Mutating a minibinder against a hotdog domain protein

The target is an A-factor biosynthesis hotdog domain-containing protein from Burkholderiaceae: MSSLERSLEFGSEFDADNRKHIHRKLVHKAELAHVFVEHIEALPRTDDGFDRFLAPLVIDSRHPFFFEHPLDHVPGLMLIEGTRQVGTAISHLFYDVSFDLSFVLNWLEVRFTNFAELTSPVAVQMTITEKAYRHRRLNGLACKSQWLQDGRSLGTMDAEWSFSSPAILSRLRHSAIFVMKREFRRVHARLKEHQ

The starting binder is: MKLKLTRPDDGKEIEIPVDVDDDDDDGAEVTITALVPQDDDGDDQVATGKVKAKNQDSLMRILKAIMDRFIVRKLTVDGPVDWS

The two are predicted to dock like this:
């Protein structure tokens, strides 16, 4: 099923305040109130040929988990979750990843630069920097992304995730020795960045 | 559950209670590293801990416990963890 056909099949949803949300299934949520993505727009590819996207977020300061205590800014954790939802929806919409597969985070790295104000829109700009294949099937994606508000960067989130059968995912949960050589290389890269 | 973060410079441990529903060993072990402000000096410090995260919800609760307690400038999570 092409990305256009998936977009037509999974129409936008609207909350009680008539704010537009991406379809909840595209971001793996059961409740519309937990969907933080309005829509995803494909941008022109980078000069290096990487796919690039812009996704405005829908932030509701009434969310009981993220706004457990009153705040005058968008919590950073909410930006992390919004970015997870963008990457998830992109995987399904633009890379034809099956809904039967589980998503496994390999790693993420977040850097916060500025607070996100509640009074202006926040968007995620995501660039897909790597596509991993196994047996000619897409097996993973990596991204560099940033949060934008009023033309200002709020910070960055880079991540890498893989697509796995539920059976393989169960083995990952029960075995510490399943940490593969590629996971070891990525841990070393992060430790070098901190040194 | 309790999350333990260790400063690599001096070995000091910070314990953070985490509201995670699961008491068993269900989940892959992840490494979380956070760059947090030091109290009176203003210098940021690195703290690292290992914790089992069953799924996306458990991971979010672990990160929330950290971010509710500290102003985090940089955060890394090394999986694998269910992200579905």
């Amino acid at each position: 099923m092409s990305s256009l056909e998936r977009s037509l099949e999974f129409g936008s949803e609207f909350d009680a305040d008539n704010r537009k949300h991406i379809h909840r299934k595209l971001v793996h949520k059961a409740e519309l109130a937990h969907v933080f993505v309005e829509h995803i727009e494909a941008l022109p590819r980078t000069d290096d040929g990487f796919d690039r996207f812009l996704a405005p977020l829908v932030i509701d300061s009434r969310h009981p988990f993220f706004f457990e205590h009153p705040l005058d800014h968008v919590p950073g954790l909410m930006l992390i979750e919004g970015t997870r939802q963008v990457g998830t929806a992109i995987s399904h919409l633009f890379y034809d990843v099956s809904f039967d597969l589980s998503f496994v985070l390999n790693w993420l790295e977040v850097r916060f630069t500025n607070f996100a104000e509640l009074t202006s829109p926040v968007a995620v700009q995501m660039t897909i920097t790597e596509k991993a294949y196994r047996h000619r099937r897409l097996n993973g994606l990596a991204c560099k992304s940033q949060w934008l508000q009023d033309g200002r960067s709020l910070g960055t989130m880079d991540a890498e995730w893989s697509f796995s059968s539920p059976a393989i995912l169960s083995r990952l949960r029960h075995s510490a020795i399943f940490v593969m050589k590629r996971e070891f290389r990525r841990v070393h890269a992060r430790l070098k960045e901190h040194q | 559950m309790k999350l333990k973060l260790t400063r690599p410079d001096d070995g000091k441990e910070i314990e953070i209670p985490v509201d995670v529903d699961d008491d068993d060993d269900d989940g892959a072990e992840v490494t979380i590293t956070a760059l947090v402000p030091q109290d009176d000096d203003g210098d940021d410090q690195v703290a690292t801990g290992k914790v089992k995260a069953k799924n996306q919800d458990s991971l979010m609760r672990i990160l929330k416990a950290i971010m509710d307690r500290f102003i985090v400038r940089k955060l890394t999570v090394d999986g694998p963890v269910d992200w579905s």

All structures and outcomes here are computed predictions, with no experimental check.

What happens when the binder's Gly27 goes to Leu, Gln56 to Arg and Arg61 to Gln? The original residues respectively graze target Arg173, rest on Arg84 and rest on Phe65.

Result: The modelled interface deteriorates. Arg56 puts positive charge near target Lys29 and Arg84, probably causing repulsion. The starting binder remains the parent, the best design so far, from which each new one is made.

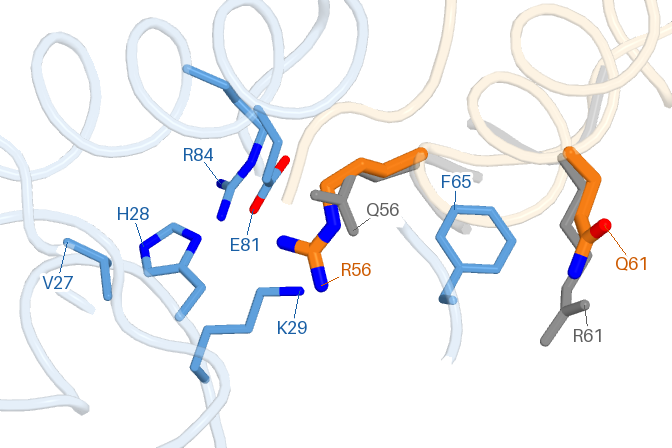
Gln56 to Arg and Arg61 to Gln near target Lys29, Phe65 and Arg84, with old side chains gray, new ones orange and target residues blue. In every panel, a dashed line is a polar contact in that particular model; the discussion ignores those that don't recur across predictions.

What about Arg73 to Leu, Asp78 to Gln and Trp83 to Leu? Arg73 pairs its backbone with target Phe112, Asp78 touches Val187, and Trp83 lies against Arg84, Phe103, Val104, Leu105 and Leu108.

Result: A predicted gain, and this becomes the parent. Leu73 keeps the pairing, Gln78 makes little contact, and Leu83 retains target Arg84, Phe103 and Leu105. New nonpolar contacts from binder Met67, Ile71 and Val72 may help, but no mutation can be singled out.

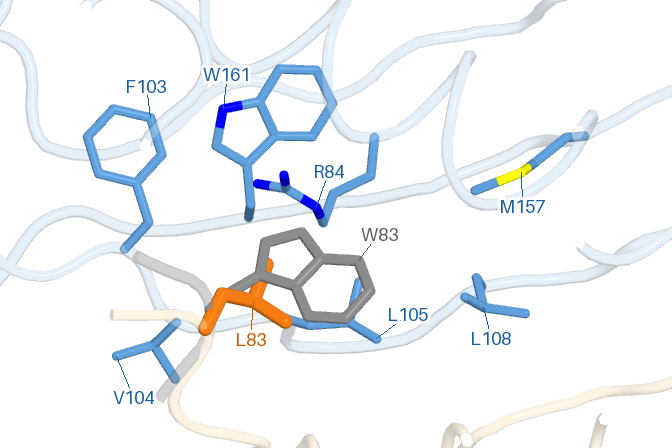
Trp83 to Leu beside target Arg84, Phe103 and Leu105.

How do Asp26 to Glu, Leu63 to Asn and Met67 to Tyr fare? Asp26 touches target Lys181, Leu63 touches Leu77, and Met67 covers Gly76, Leu77, Ile80 and Phe112.

Result: The design is predicted to bind more weakly, although Glu26 forms a salt bridge with target Lys181. Asn63 and Tyr67 bring polar groups to the greasy patch around target Leu77, a likely poor match.

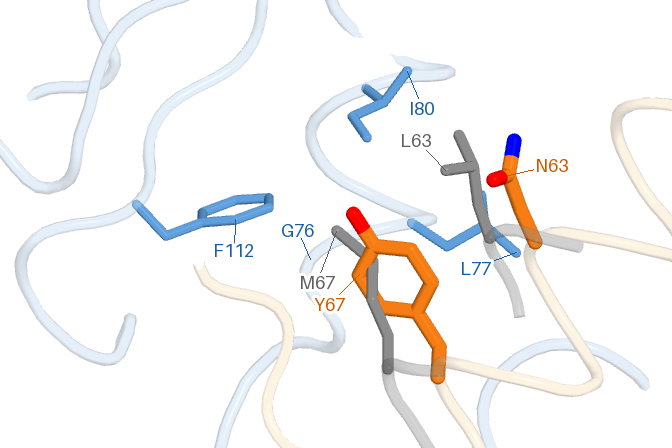
Leu63 to Asn and Met67 to Tyr at target Leu77, Ile80 and Phe112.

What follows from Thr31 to Ser, Gln56 to Trp and Lys74 to Glu? Thr31 has no lasting target contact, Gln56 now only brushes target Arg84, and Lys74 lies on Glu109 and the like-charged Arg111.

Result: Predicted binding is about unchanged, so the parent stays. Trp56 packs against target Ile80, Arg84 and Leu108 and hydrogen-bonds to Glu81, while Glu74 forms a salt bridge with Arg111. Packing lost at binder Met67 and Leu83 may offset this.

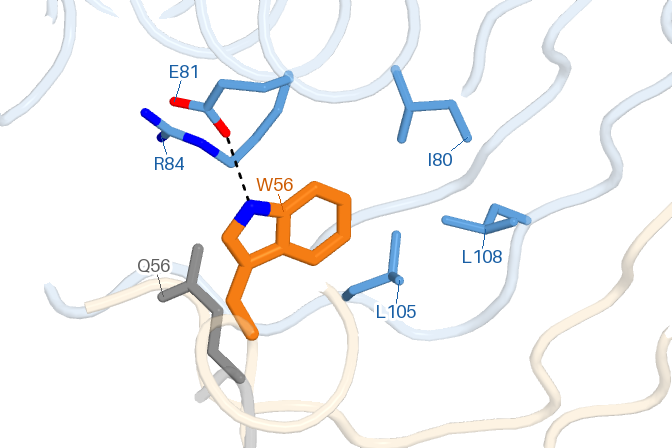
Gln56 to Trp among target Ile80, Glu81, Arg84 and Leu108.

And Asp26 to Glu, Pro80 to Lys and Ser84 to Asn? Asp26 meets target Lys181, Pro80 skims Val104 and Leu105, and Ser84 skims His28 and Phe103.

Result: The model sees little difference, and the parent stands. Lys80 reaches target Val104 and hydrogen-bonds to Asn106, and Asn84's backbone bonds to His28. Perhaps in exchange, Glu26 loses contact and binder Asp82 loses its salt bridge to target Arg173.

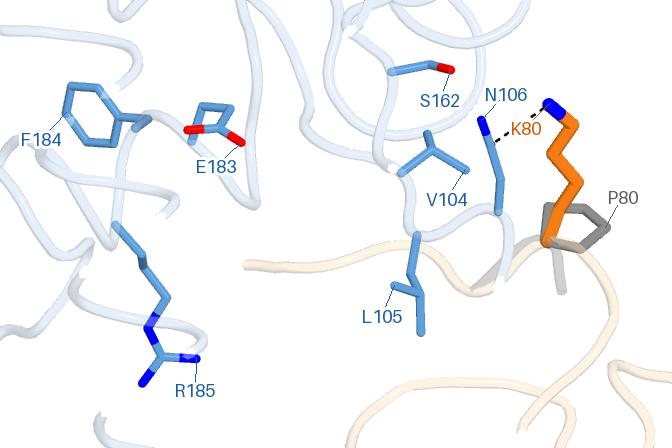
Pro80 to Lys near target Val104 and Asn106.

What do Ile71 to Val, Gln78 to Leu and Val81 to Leu do? Ile71 touches target Phe115, Gln78 grazes Asn106 and Trp107, and Val81 pairs its backbone with Leu105.

Result: The modelled interface holds level, and the parent is kept. These contacts survive, and Leu81 adds packing against target Leu105. The positions seem to tolerate modest aliphatic side chains.

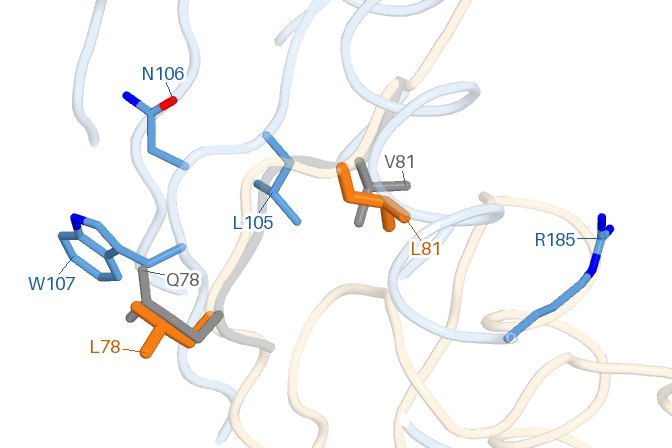
Gln78 to Leu and Val81 to Leu along target Leu105, Asn106 and Trp107.

What comes of Leu75 to Tyr, Thr76 to Val and Val81 to Trp? Leu75 packs and pairs with target Val110, Thr76 rests on Glu109, and Val81 pairs with Leu105.

Result: A large predicted loss. The pairing persists, Tyr75 reaches target Ile80 and Leu108, and Trp81 packs against Leu105. The rings may crowd the interface, since binder Met67 and Leu83 each lose a contact.

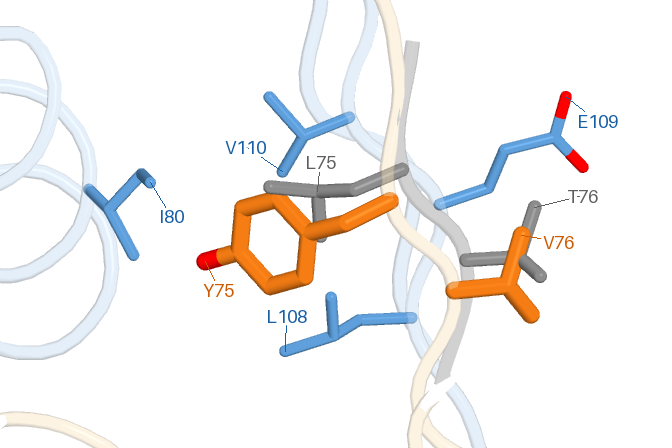
Leu75 to Tyr and Thr76 to Val by target Ile80, Glu109 and Val110.

How does the binder respond to Lys64 to Tyr, Gln78 to Tyr and Gly79 to Arg? Lys64 contacts target Phe65 and Leu77 and forms a salt bridge with Glu68. Gln78 grazes target Asn106 and Trp107, and Gly79 pairs its backbone with Asn106.

Result: By the model, it is far less likely to bind. Tyr78 finds target Trp107 and Phe184, but Tyr64 trades the salt bridge for a hydrogen bond. Arg79 keeps its pairing, though the loop may need glycine's flexibility.

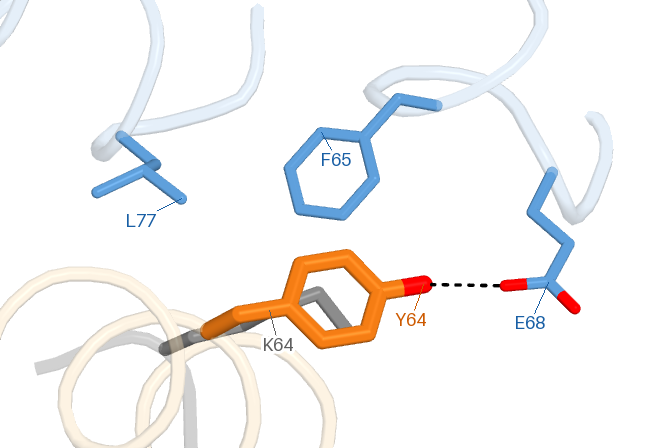
Lys64 to Tyr facing target Phe65, Glu68 and Leu77.

What about Val72 to Leu, Gly79 to Met and Val81 to Phe? Val72 rests on target Phe112, while Gly79 and Val81 form backbone hydrogen bonds with Asn106 and Leu105.

Result: The modelled interface deteriorates sharply. Leu72 keeps its contact and Met79 meets target Phe184, but both backbone bonds vanish. Added bulk probably pulls this loop off the target strand.

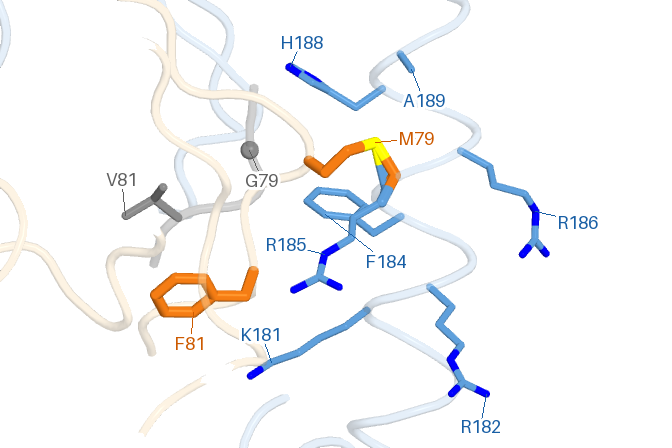
Gly79 to Met and Val81 to Phe near target Phe184 and Arg185.

Where do Met67 to Phe, Gln78 to Val and Leu83 to Phe lead? Met67 covers the target's Leu77 patch, Gln78 grazes Asn106 and Trp107, and Leu83 packs against Arg84, Phe103 and Leu105.

Result: The prediction hardly moves, leaving the parent in place. Phe67 keeps methionine's contacts, and Phe83 adds target Val104 and Trp161. Both sites appear to have room for a nonpolar ring.

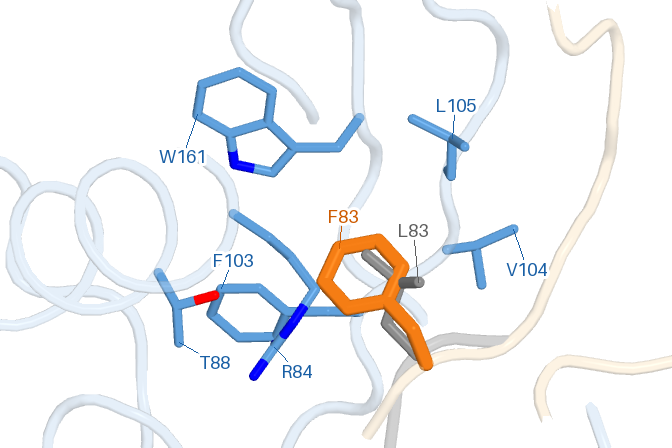
Leu83 to Phe among target Phe103, Val104, Leu105 and Trp161.

What is the effect of Leu75 to Gln, Val77 to Ile and Leu83 to Val? Leu75 lies on target Val110, Val77 on Leu105 and Leu108, and Leu83 on Arg84, Phe103 and Leu105.

Result: The set is predicted to impair binding. Ile77 keeps its contacts, but Gln75 no longer packs against target Val110, nor Val83 against Arg84. Reduced nonpolar cover is a plausible cause.

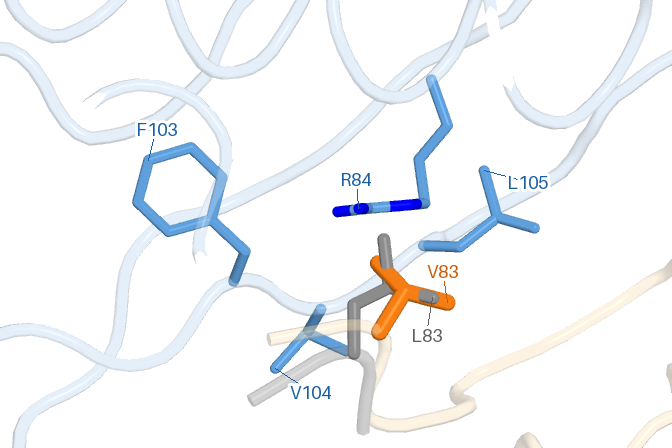
Leu83 to Val beside target Arg84, Phe103 and Leu105.

And Leu75 to Trp, Val77 to Phe and Pro80 to Asn? Leu75 and Val77 pair with target Val110 and Leu108 and pack against them, while Pro80 skims Val104 and Leu105.

Result: Predicted binding is much weaker. Asn80 hydrogen-bonds to target Asn106 and Trp75 reaches Ile80 and Leu108, but Phe77 shifts from Leu108 toward Asn106 and Trp107. Two neighboring rings probably overfill this space.

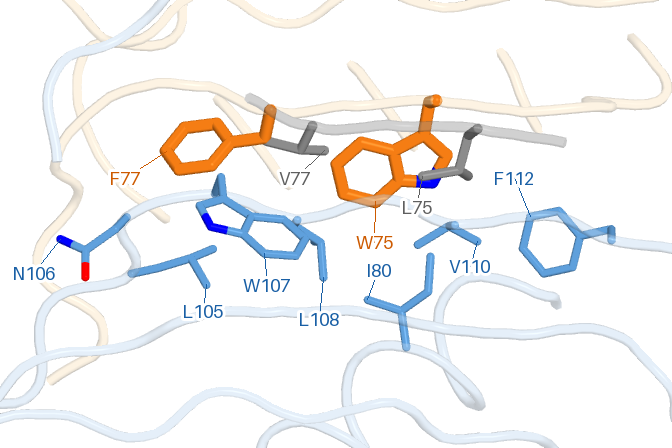
Leu75 to Trp and Val77 to Phe along target Ile80, Leu108 and Val110.

How do Leu63 to Met, Val72 to Ile and Leu83 to Phe compare? The parent's residues touch target Leu77, Phe112 and the Phe103 site, respectively.

Result: A predicted loss. Met63 adds target Ile80 and Phe83 again reaches Trp161, but binder Met67 and Leu75 lose packing. Phe83 was tolerated earlier, so suspicion falls tentatively on the other two mutations.

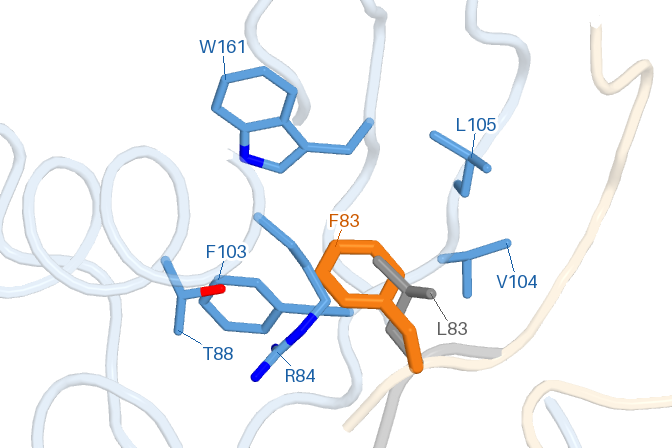
Leu83 to Phe near target Arg84, Phe103 and Trp161.

What happens with Ala47 to Tyr, Gln56 to Trp and Pro80 to Lys? Ala47 has no lasting target contact, Gln56 brushes target Arg84, and Pro80 skims Val104 and Leu105.

Result: The modelled interface improves, giving a new parent. Trp56 packs against target Ile80, Arg84 and Leu108 and hydrogen-bonds to Glu81, while Lys80 engages Val104 and Asn106. Each appeared before in a neutral design, so the gain may depend on combining them or on Tyr47, which makes no steady contact.

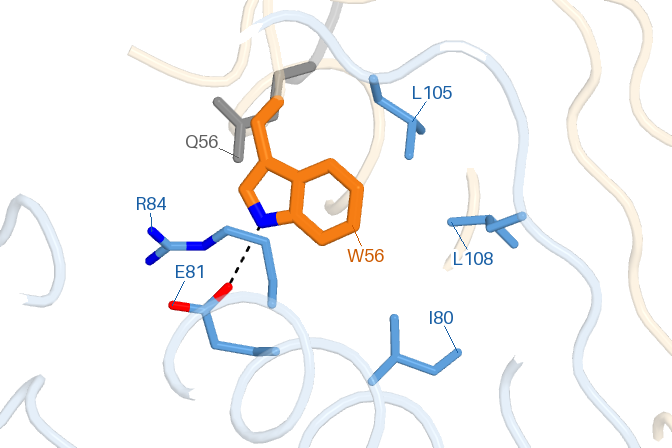
Gln56 to Trp against target Ile80, Glu81, Arg84 and Leu108.

What do Asp68 to Leu, Lys74 to Thr and Leu83 to Met bring? Asp68 sits near the like-charged target Glu68, Lys74 now has a salt bridge with Glu109, and Leu83 occupies the Phe103 site.

Result: No real predicted change, so the parent remains. Leu68 removes a repulsion and Thr74 a salt bridge, effects that may cancel. Met83 trades target Val104 for Trp161.

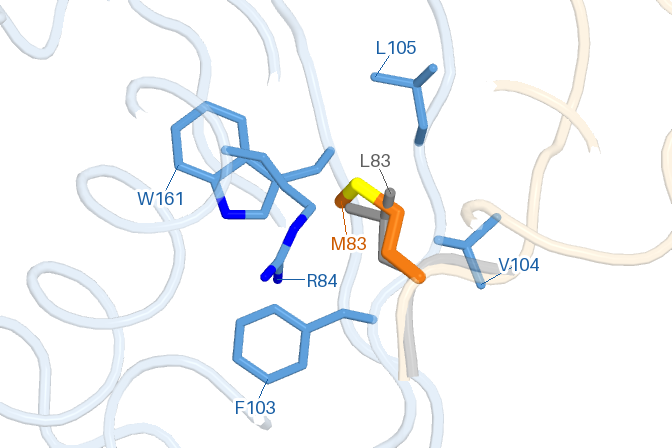
Leu83 to Met near target Phe103, Val104 and Trp161.

What about Lys74 to Glu, Thr76 to Val and Asp82 to Pro? Lys74 touches target Glu109 and Arg111, Thr76 touches Glu109, and Asp82 grazes Phe103 and Arg173.

Result: The binder shifts position but is about as likely to bind, by the model, and the parent is retained. Glu74 faces like charge at target Glu109, perhaps balanced by Val76 reaching Val187 and Pro82 reaching Leu169.

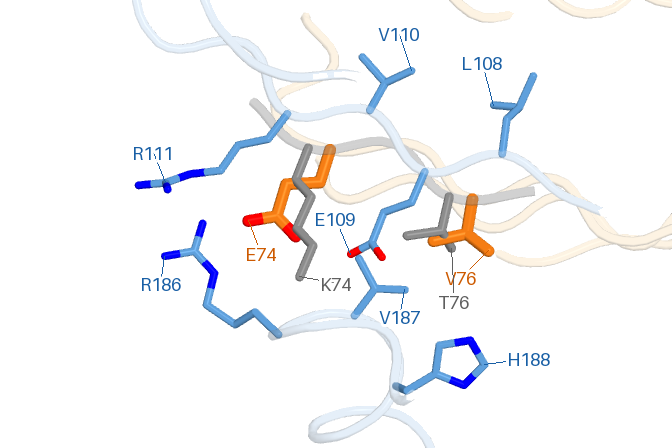
Lys74 to Glu and Thr76 to Val by target Glu109, Arg111 and Val187.

How do Leu63 to Gln, Val81 to Ser and Ser84 to Leu fare? Leu63 packs against target Leu77 and Val81 against Leu105, while Ser84 touches Ser102 and hydrogen-bonds to Phe103's backbone.

Result: They are predicted to impair binding severely. Gln63 sets a polar group on target Leu77, Ser81 loses its packing, and Leu84 loses the hydrogen bond. All three may contribute.

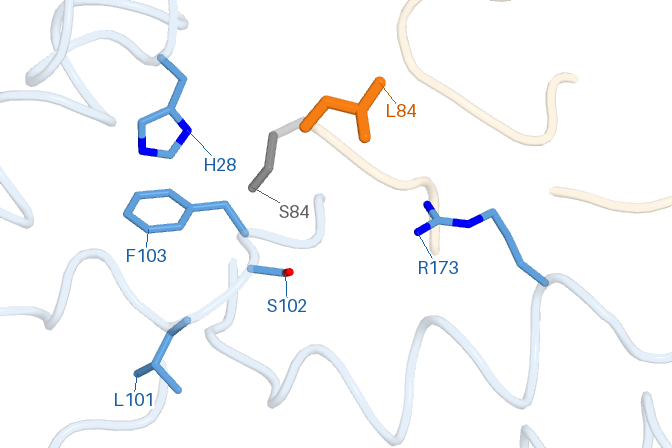
Ser84 to Leu near target His28, Ser102 and Phe103.

The best design overall carries Ala47 to Tyr, Gln56 to Trp, Arg73 to Leu, Asp78 to Gln, Pro80 to Lys and Trp83 to Leu. Its interface is confidently modelled, and it is predicted to bind more tightly than the start: MKLKLTRPDDGKEIEIPVDVDDDDDDGAEVTITALVPQDDDGDDQVYTGKVKAKNWDSLMRILKAIMDRFIVLKLTVQGKVDLS

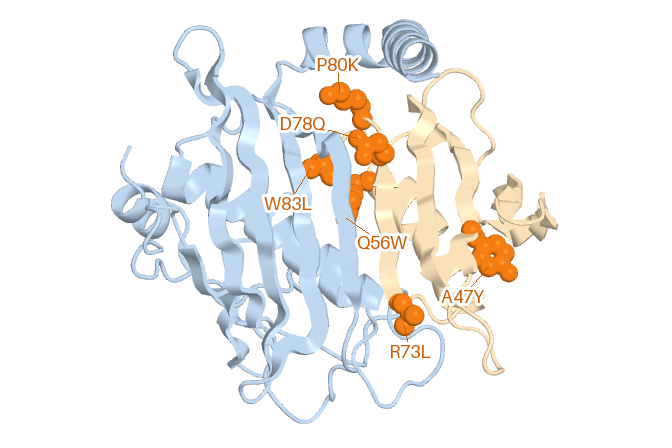
The final complex, with the target pale blue, the binder pale orange and mutated side chains as orange spheres.

What does this target want? The predictions favor a binder strand and tail, positions 73 to 84, that pair with the target backbone from Phe103 to Phe112. They favor Leu75, Val77, Gly79, Val or Leu at 81, and Leu, Met or perhaps Phe at 83. Lys80 adds a hydrogen bond, while the charge at binder position 74 seems to matter little.

On the binder's helix, they favor Trp56 near target Ile80 and Arg84, nonpolar residues at 60, 63 and 67 over target Leu77, and Lys64 opposite target Glu68. Since mutations came in threes, these preferences are inferences. The predictions argue against rings at binder positions 75, 77 and 81, replacing Gly79, polar residues at 63 and 75, and positive charge at 56.